Sequential substitutions in an 80-residue minibinder against an unannotated Lentimonas protein

The target is an unannotated protein from an unclassified Lentimonas, and the sequence used may be only one domain of it. Every structure and every binding outcome here is computed; nothing has been measured.

Target sequence: MISRGDMERRIDLSAAMTASLSFDWKAASLEGSDVFYVEIDDDGGGSNLQTIDAADINSAWARETIDLSGFAFGADMKIRFNGEMSGNGDFVYLDNIVIE

Starting binder: MIIAFDSDGNIYFVDEDLNPLRDLNGNILLLNGDSTFSDDDVVPVAEVWTVRRESDGVSTERDVLIEFDSSGRPVRLTRL

The predicted pose of the binder on its target:
């Protein structure tokens, strides 16, 4: 049985020429079909920025920086962290989420 | 702030050792549940997040306001 937890934040990039999303992450005990998505929604549909799955399990914090400049910037954009996981003891941890 | 996503669809705060933050009754402080908390510190930095959970056919969605101290530690969680 897959459970879903997501958190989403509206951001205003209407005055920006460039932008990036950075975050520290750690993935523990992911298995099977467990996935964690980082998504952007630019008014009309979400796009996947990154997938973290069982192949990405790590023992140390990693930092990801994603260039957002390819998207249509607007005042009502959304960044979403979306976990779709099942089983026992599977975790994804986030820290230091920065949009600049 | 460090946030955990688990296999039950819960989202919650953890400390630097990845232990869940808990209320006085020992309950984990869920972002996407019914939890609230308030430390007396008032800080200028605040974020609004929409949080969702879906598990066993039960779905929830809520906006929450998270306020931080100058070190980035969450000091207040308010359901909007």
């Amino acid at each position: 049985m897959i459970s879903r937890g997501d958190m989403e934040r509206r951001i205003d990039l209407s005055a920006a020429m460039t932008a990036s999303l950075s975050f520290d992450w750690k993935a523990a005990s992911l298995e099977g079909s467990d996935v964690f998505y980082v998504e952007i929604d630019d008014d009309g549909g979400g796009s996947n920025l990154q997938t973290i799955d069982a192949a990405d399990i790590n023992s140390a914090w990693a930092r990801e920086t994603i260039d957002l400049s390819g998207f249509a910037f607007g005042a009502d954009m959304k960044i979403r962290f979306n976990g779709e996981m099942s089983g026992n003891g599977d975790f994804v941890y986030l820290d230091n989420i920065v949009i600049e | 702030m460090i946030i955990a996503f688990d296999s039950d669809g819960n989202i919650y705060f953890v400390d630097e050792d990845l232990n869940p933050l808990r209320d006085l009754n020992g309950n984990i402080l869920l972002l996407n549940g019914d939890s609230t908390f308030s430390d007396d510190d008032v800080v200028p930095v605040a974020e609004v997040w929409t949080v969702r959970r879906e598990s066993d056919g039960v779905s929830t969605e809520r906006d929450v306001l998270i306020e931080f101290d100058s070190s980035g530690r969450p000091v207040r969680l308010t359901r909007l």

The site poses a mixed chemical problem. One target strand, S3 to R9, alternates charged residues (R4, D6, E8) with smaller or greasy ones (G5, M7). Another, F91 to D95, offers aromatic and aliphatic side chains, and the loop from S86 to D90 is mostly polar. The starting binder sets its first strand along target V92 and L94, and its third along target R4, D6 and E8, with backbone hydrogen bonds on both sides. Binder F5 and W49 cover the greasy middle, while binder R52 and E54 answer the charges.

The first variant carries D8S, L18Q and T50V. If these substitutions go ahead, the parent is predicted to be matched as a binder of the target. Binder position 50, on the third strand, keeps its backbone hydrogen bond with target E8, which would not depend on the side chain. Q18, in a loop, still lies against target Y93, and position 8 only grazes target S3 either way. The parent stays as it was.

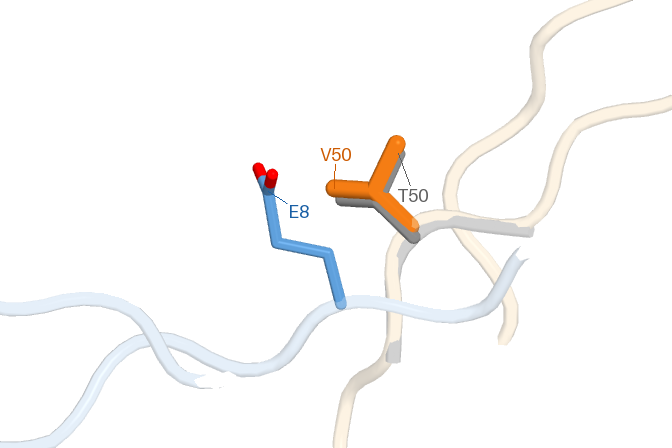
Close-up of T50V beside target E8, with the old side chain gray, the new one orange and the target blue. Each close-up shows one of several predicted models, with close polar atoms joined by dashes; only those that persist from model to model count as bonds in the text.

The next variant combines M1L, S7R and G9K. When introduced into this binder, the set is predicted to impair binding to the target severely. Loop residue S7 had a side-chain hydrogen bond to the backbone of target G87; R7 loses it, though the backbone pairing with target D90 survives. K9 reaches target S3, R4 and E84, and the hydrogen bond from binder S55 to target S3 disappears. Placing a lysine near target R4 may add repulsion, but the three changes cannot be separated. The parent is kept.

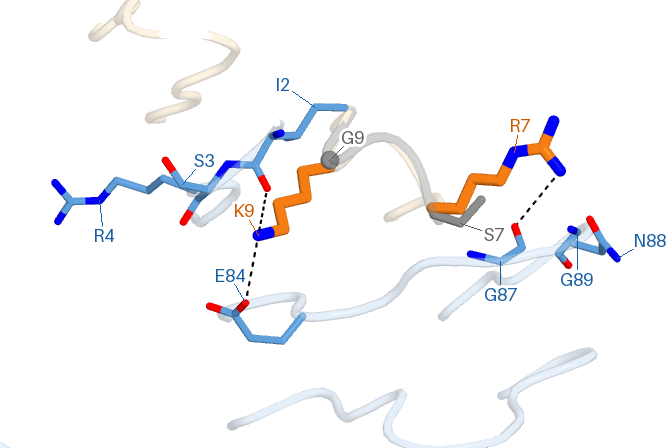
Close-up of S7R and G9K, with target I2, S3, R4, E84, G87, N88 and G89.

Now L31I and V45Y are introduced. As a result of this pair, predicted affinity increases. Loop position 31 had only a faint contact with target M7, which I31 gives up, and position 45, on the third strand, touches no target residue before or after. The contacts do not explain the gain. Both substitutions are carried into the new parent.

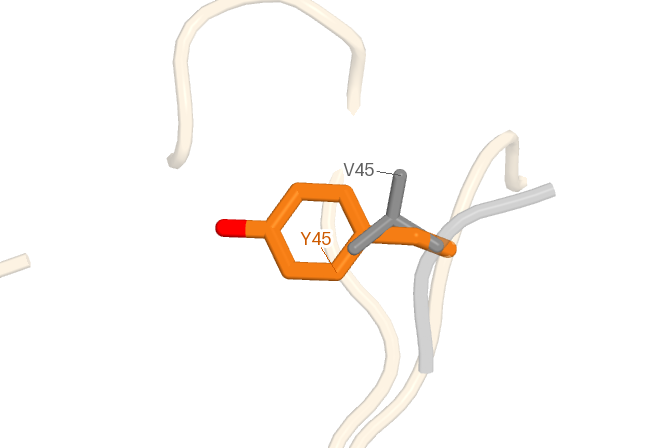
Close-up of V45Y, which has no target residue close enough to be drawn.

The following variant has L30I and I31L, the second restoring the starting residue. As a result, affinity toward the target is predicted to be neither gained nor lost. L31 brushes target M7 again, while position 30 touches nothing. Elsewhere binder I3 picks up target L94, and binder I2 and V14 let go of target Y93. These small trades may roughly cancel. The parent, with I31, remains.

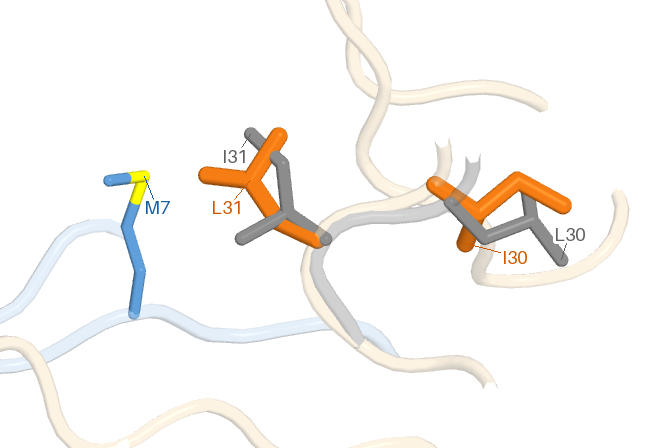
Close-up of L30I and I31L near target M7.

L24S and L30I come next. If they go ahead, the parent is predicted to be matched as a binder of the target. Both loop positions sit away from the target, so no direct contact is at stake. Binder I3 again gains target L94 as I2 loses target Y93. Neither substitution is carried forward.

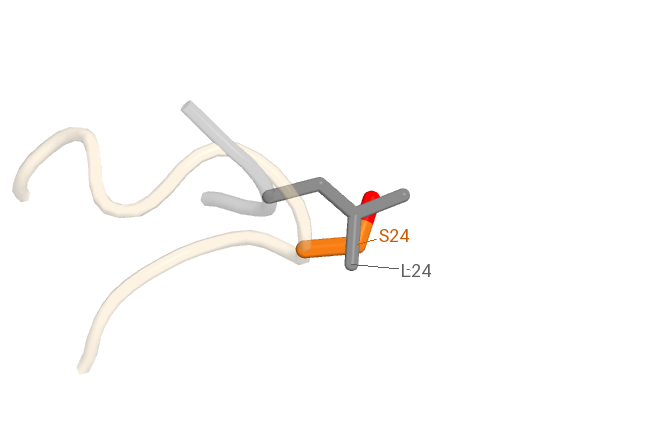
Close-up of L24S, with no target residue close enough to be drawn.

Another variant pairs L18F with D56S. When introduced into this binder, they are predicted to have no effect on binding to the target. F18 spreads from target Y93 onto target W61 as well, as a larger aromatic ring can. At the other loop position, S56 gives up the contact D56 made with target M1. The gain and the loss may offset each other. The parent stands.

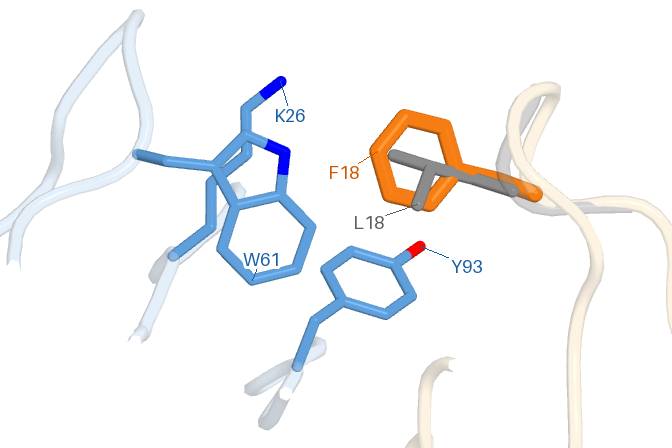
Close-up of L18F, with target K26, W61 and Y93.

I3L and D56P are tried together. As a result, predicted affinity holds. On the first strand, L3 still covers target M7 and keeps the backbone hydrogen bond with target L94; P56 still rests against target M1. Leucine and isoleucine are alike in size and greasiness, which fits the unchanged result. The parent is not replaced.

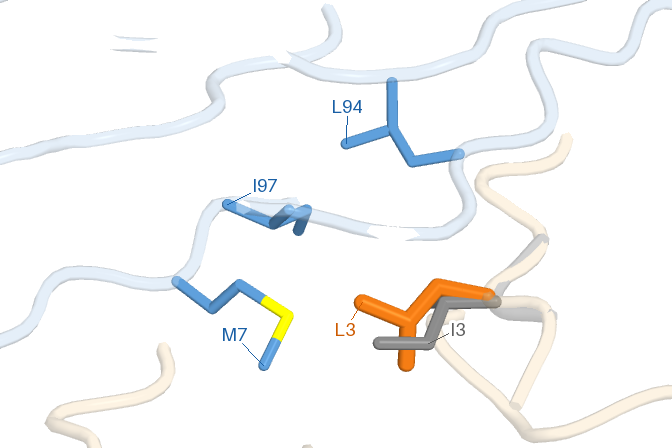
Close-up of I3L, with target M7, L94 and I97.

The next variant holds D6Y and E47V. As a result, affinity toward the target is predicted to be neither gained nor lost. Y6, on the first strand, stays on target F91 and adds a side-chain hydrogen bond to the backbone of target G89. V47, on the third strand, still touches target R9 but drops the salt bridge E47 made there. The new polar contact may compensate for the lost charge pair. The parent keeps D6 and E47.

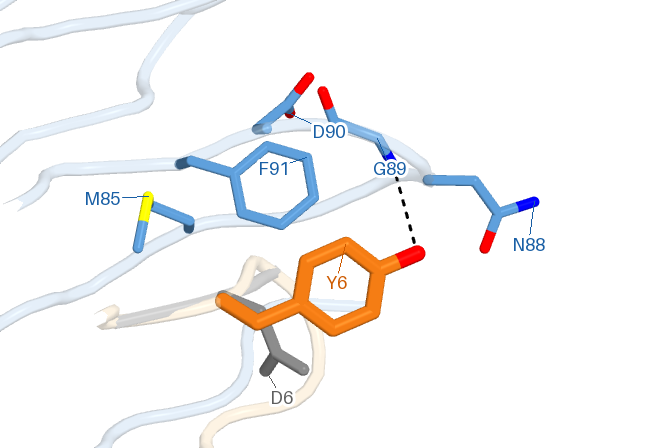
Close-up of D6Y, with target M85, N88, G89, D90 and F91.

Three third-strand substitutions follow: E47K, W49Y and E54T. If they go ahead, the parent is predicted to be the better binder of the target. K47 places like charge beside target R9. Y49 holds target M7 and R9 but loses E8 and F81. T54 keeps its backbone pairing with target R4 and loses the salt bridge. Lost charge pairing and a smaller aromatic surface are both plausible causes, with no way to divide the blame. The parent is retained.

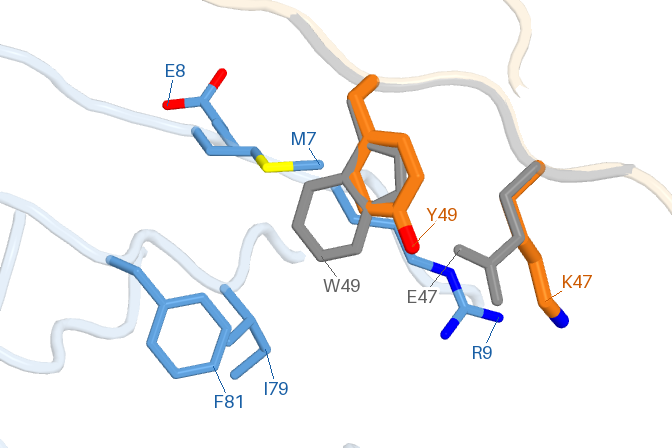
Close-up of E47K and W49Y, with target M7, E8, R9, I79 and F81.

Next come L18G, Y45D and R53F. When introduced into this binder, they are predicted to impair binding to the target. G18 has no side chain to lay on target Y93, so that contact goes. Position 45 still touches no target residue, although Y45D removes a tyrosine the parent had acquired, and F53 only skims target R4. The lost greasy contact at 18 may contribute. None of the three is kept.

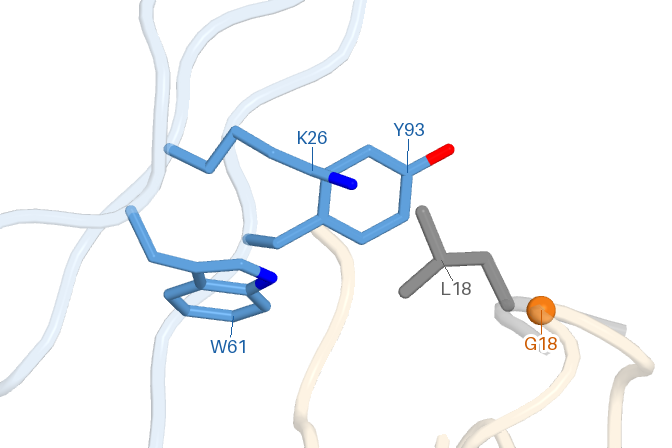
Close-up of L18G, with target K26, W61 and Y93.

The variant after that has F5L, L18N and S55V. As a result, predicted affinity decreases. L5, in the middle of the first strand, keeps target F36 and L94 and the backbone pairing with V92, but no longer covers target G5, M7 and F81. N18 still meets target Y93. V55 cannot make the side-chain hydrogen bond S55 made to target S3. The smaller side chain at 5 is a likely contributor, not a proven one. The parent is unchanged.

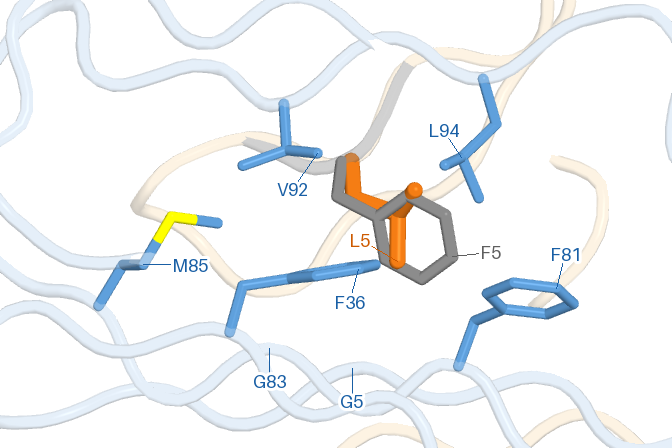
Close-up of F5L, with target G5, F36, F81, G83, M85, V92 and L94.

M1W, S7R and V14E are combined next. As a result, affinity toward the target is predicted to be lost by a large margin. R7 again lacks the serine's side-chain hydrogen bond to the backbone of target G87. W1 loses a backbone hydrogen bond to target D95, and E14, on the second strand, hardly meets target Y93. A charged side chain suits that aromatic surface less well than valine, but the share of each change is unknown. The parent stays.

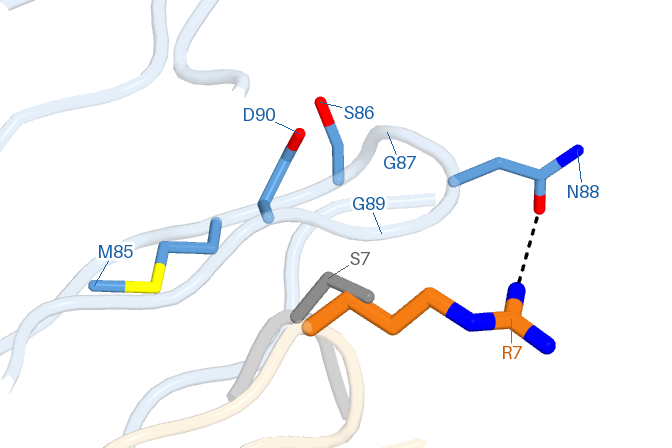
Close-up of S7R, with target M85, S86, G87, N88, G89 and D90.

I3F, D6M and G9N form the next variant. If they go ahead, the parent is predicted to be the better binder of the target. The new side chains do make contacts: F3 adds target I97, M6 stays on F91, and N9 hydrogen-bonds to the backbone of target S3 and M85. Yet binder S7 loses target S86, I11 loses G5, and S55 loses its hydrogen bond to S3. Added bulk may disturb this close fit. The parent is kept.

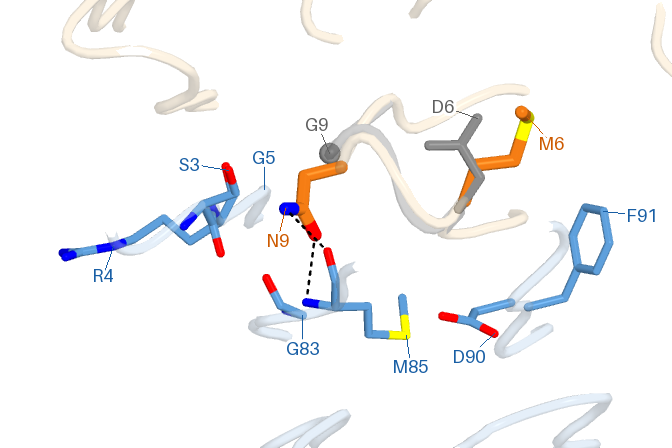
Close-up of D6M and G9N, with target S3, R4, G5, G83, M85, D90 and F91.

L24S, I31L and P44V are now tested. When introduced into this binder, they are predicted to improve binding to the target. L31 rests on target M7, a match of two greasy side chains that may help. Positions 24 and 44 touch nothing on the target, so their part is unexplained. Binder I3 gains target L94 while I2 and V14 lose Y93. All three substitutions enter the new parent, returning position 31 to leucine.

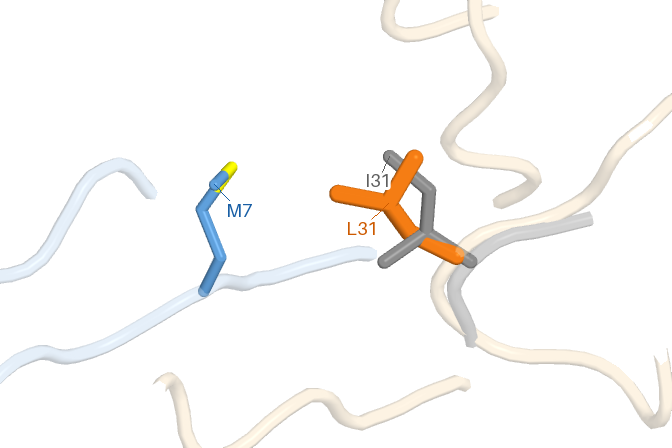
Close-up of I31L near target M7.

A4V and E47R follow. As a result, predicted affinity increases. V4, on the first strand, keeps target Y93 and adds F91; its larger greasy side chain plausibly suits these aromatics. R47 gives up the salt bridge with target R9 and sits near it with like charge, so that contact does not account for the gain. Both substitutions join the parent.

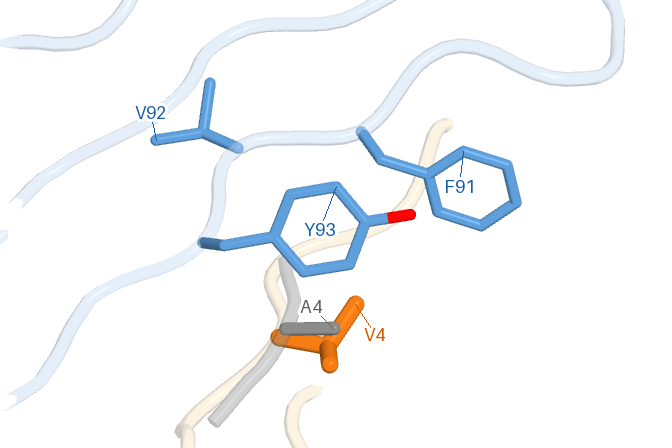
Close-up of A4V, with target F91, V92 and Y93.

The variant V48L and E54L is built on that parent. As a result, affinity toward the target is predicted to be lost by a large margin. L54 has neither the salt bridge nor the backbone hydrogen bond that E54 shared with target R4. The backbone pairing of binder T50 with target E8 also goes, as does R47's contact with R9, although W49 gains target I79 and I97. A greasy side chain cannot answer the charge of R4, which may be part of the cause. The parent is kept.

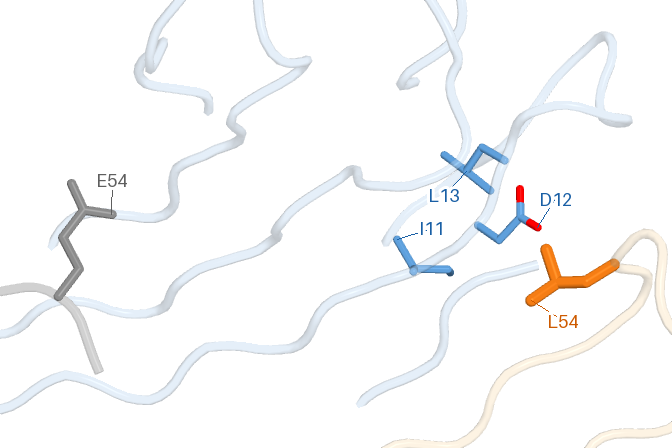
Close-up of E54L, with the old binder laid onto the new pose and target I11, D12 and L13 drawn.

The best design overall is therefore the parent carrying A4V, L24S, P44V, V45Y and E47R. It is predicted to bind far better than the starting binder, and its modelled interface is confident.

Final binder: MIIVFDSDGNIYFVDEDLNPLRDSNGNILLLNGDSTFSDDDVVVYARVWTVRRESDGVSTERDVLIEFDSSGRPVRLTRL

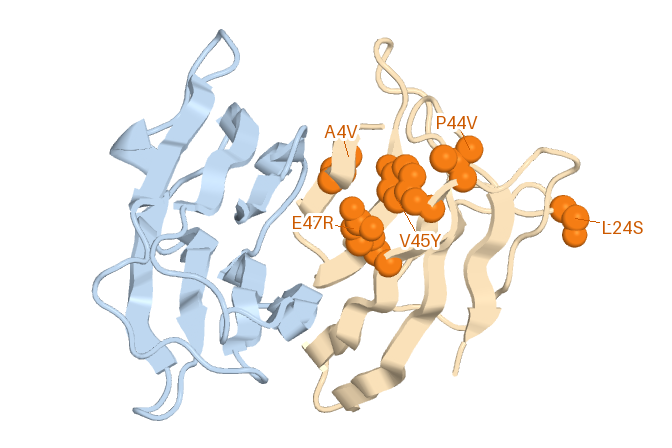
The whole final complex, with the target pale blue, the binder pale orange and the side chains that differ from the start as orange spheres.

For this target, the predictions favor a greasy first strand on the binder: isoleucine or leucine at 3, valine at 4 and phenylalanine at 5, facing target M7, F81 and the F91 to L94 strand. Position 6 is more forgiving, since aspartate and tyrosine both appear in designs of similar predicted strength. Position 7 appears to want a small polar side chain for the target's S86 to D90 loop; arginine there accompanies two large losses, though position 1 changes both times too. Glycine at 9 looks safest, as both larger replacements sit in weaker variants.

On the third strand, the predictions favor a broad aromatic at 49 and an acid at 54 opposite target R4; threonine and leucine at 54 both come with losses, always in company. Position 50 works mainly through its backbone and accepts valine. R52, never varied, pairs with target D6 and E8 and is worth keeping. A salt bridge to target R9 from position 47 seems dispensable, since valine and arginine both occur there without a net loss. At 18, leucine, glutamine and phenylalanine all serve against target Y93, whereas glycine loses the contact. Changes away from the interface, at 24, 44 and 45, accompany gains that the contacts leave unexplained. What to avoid, then, is bulk at 7 and 9, a shrunken side chain at 5 or 49, and the loss of the acid at 54.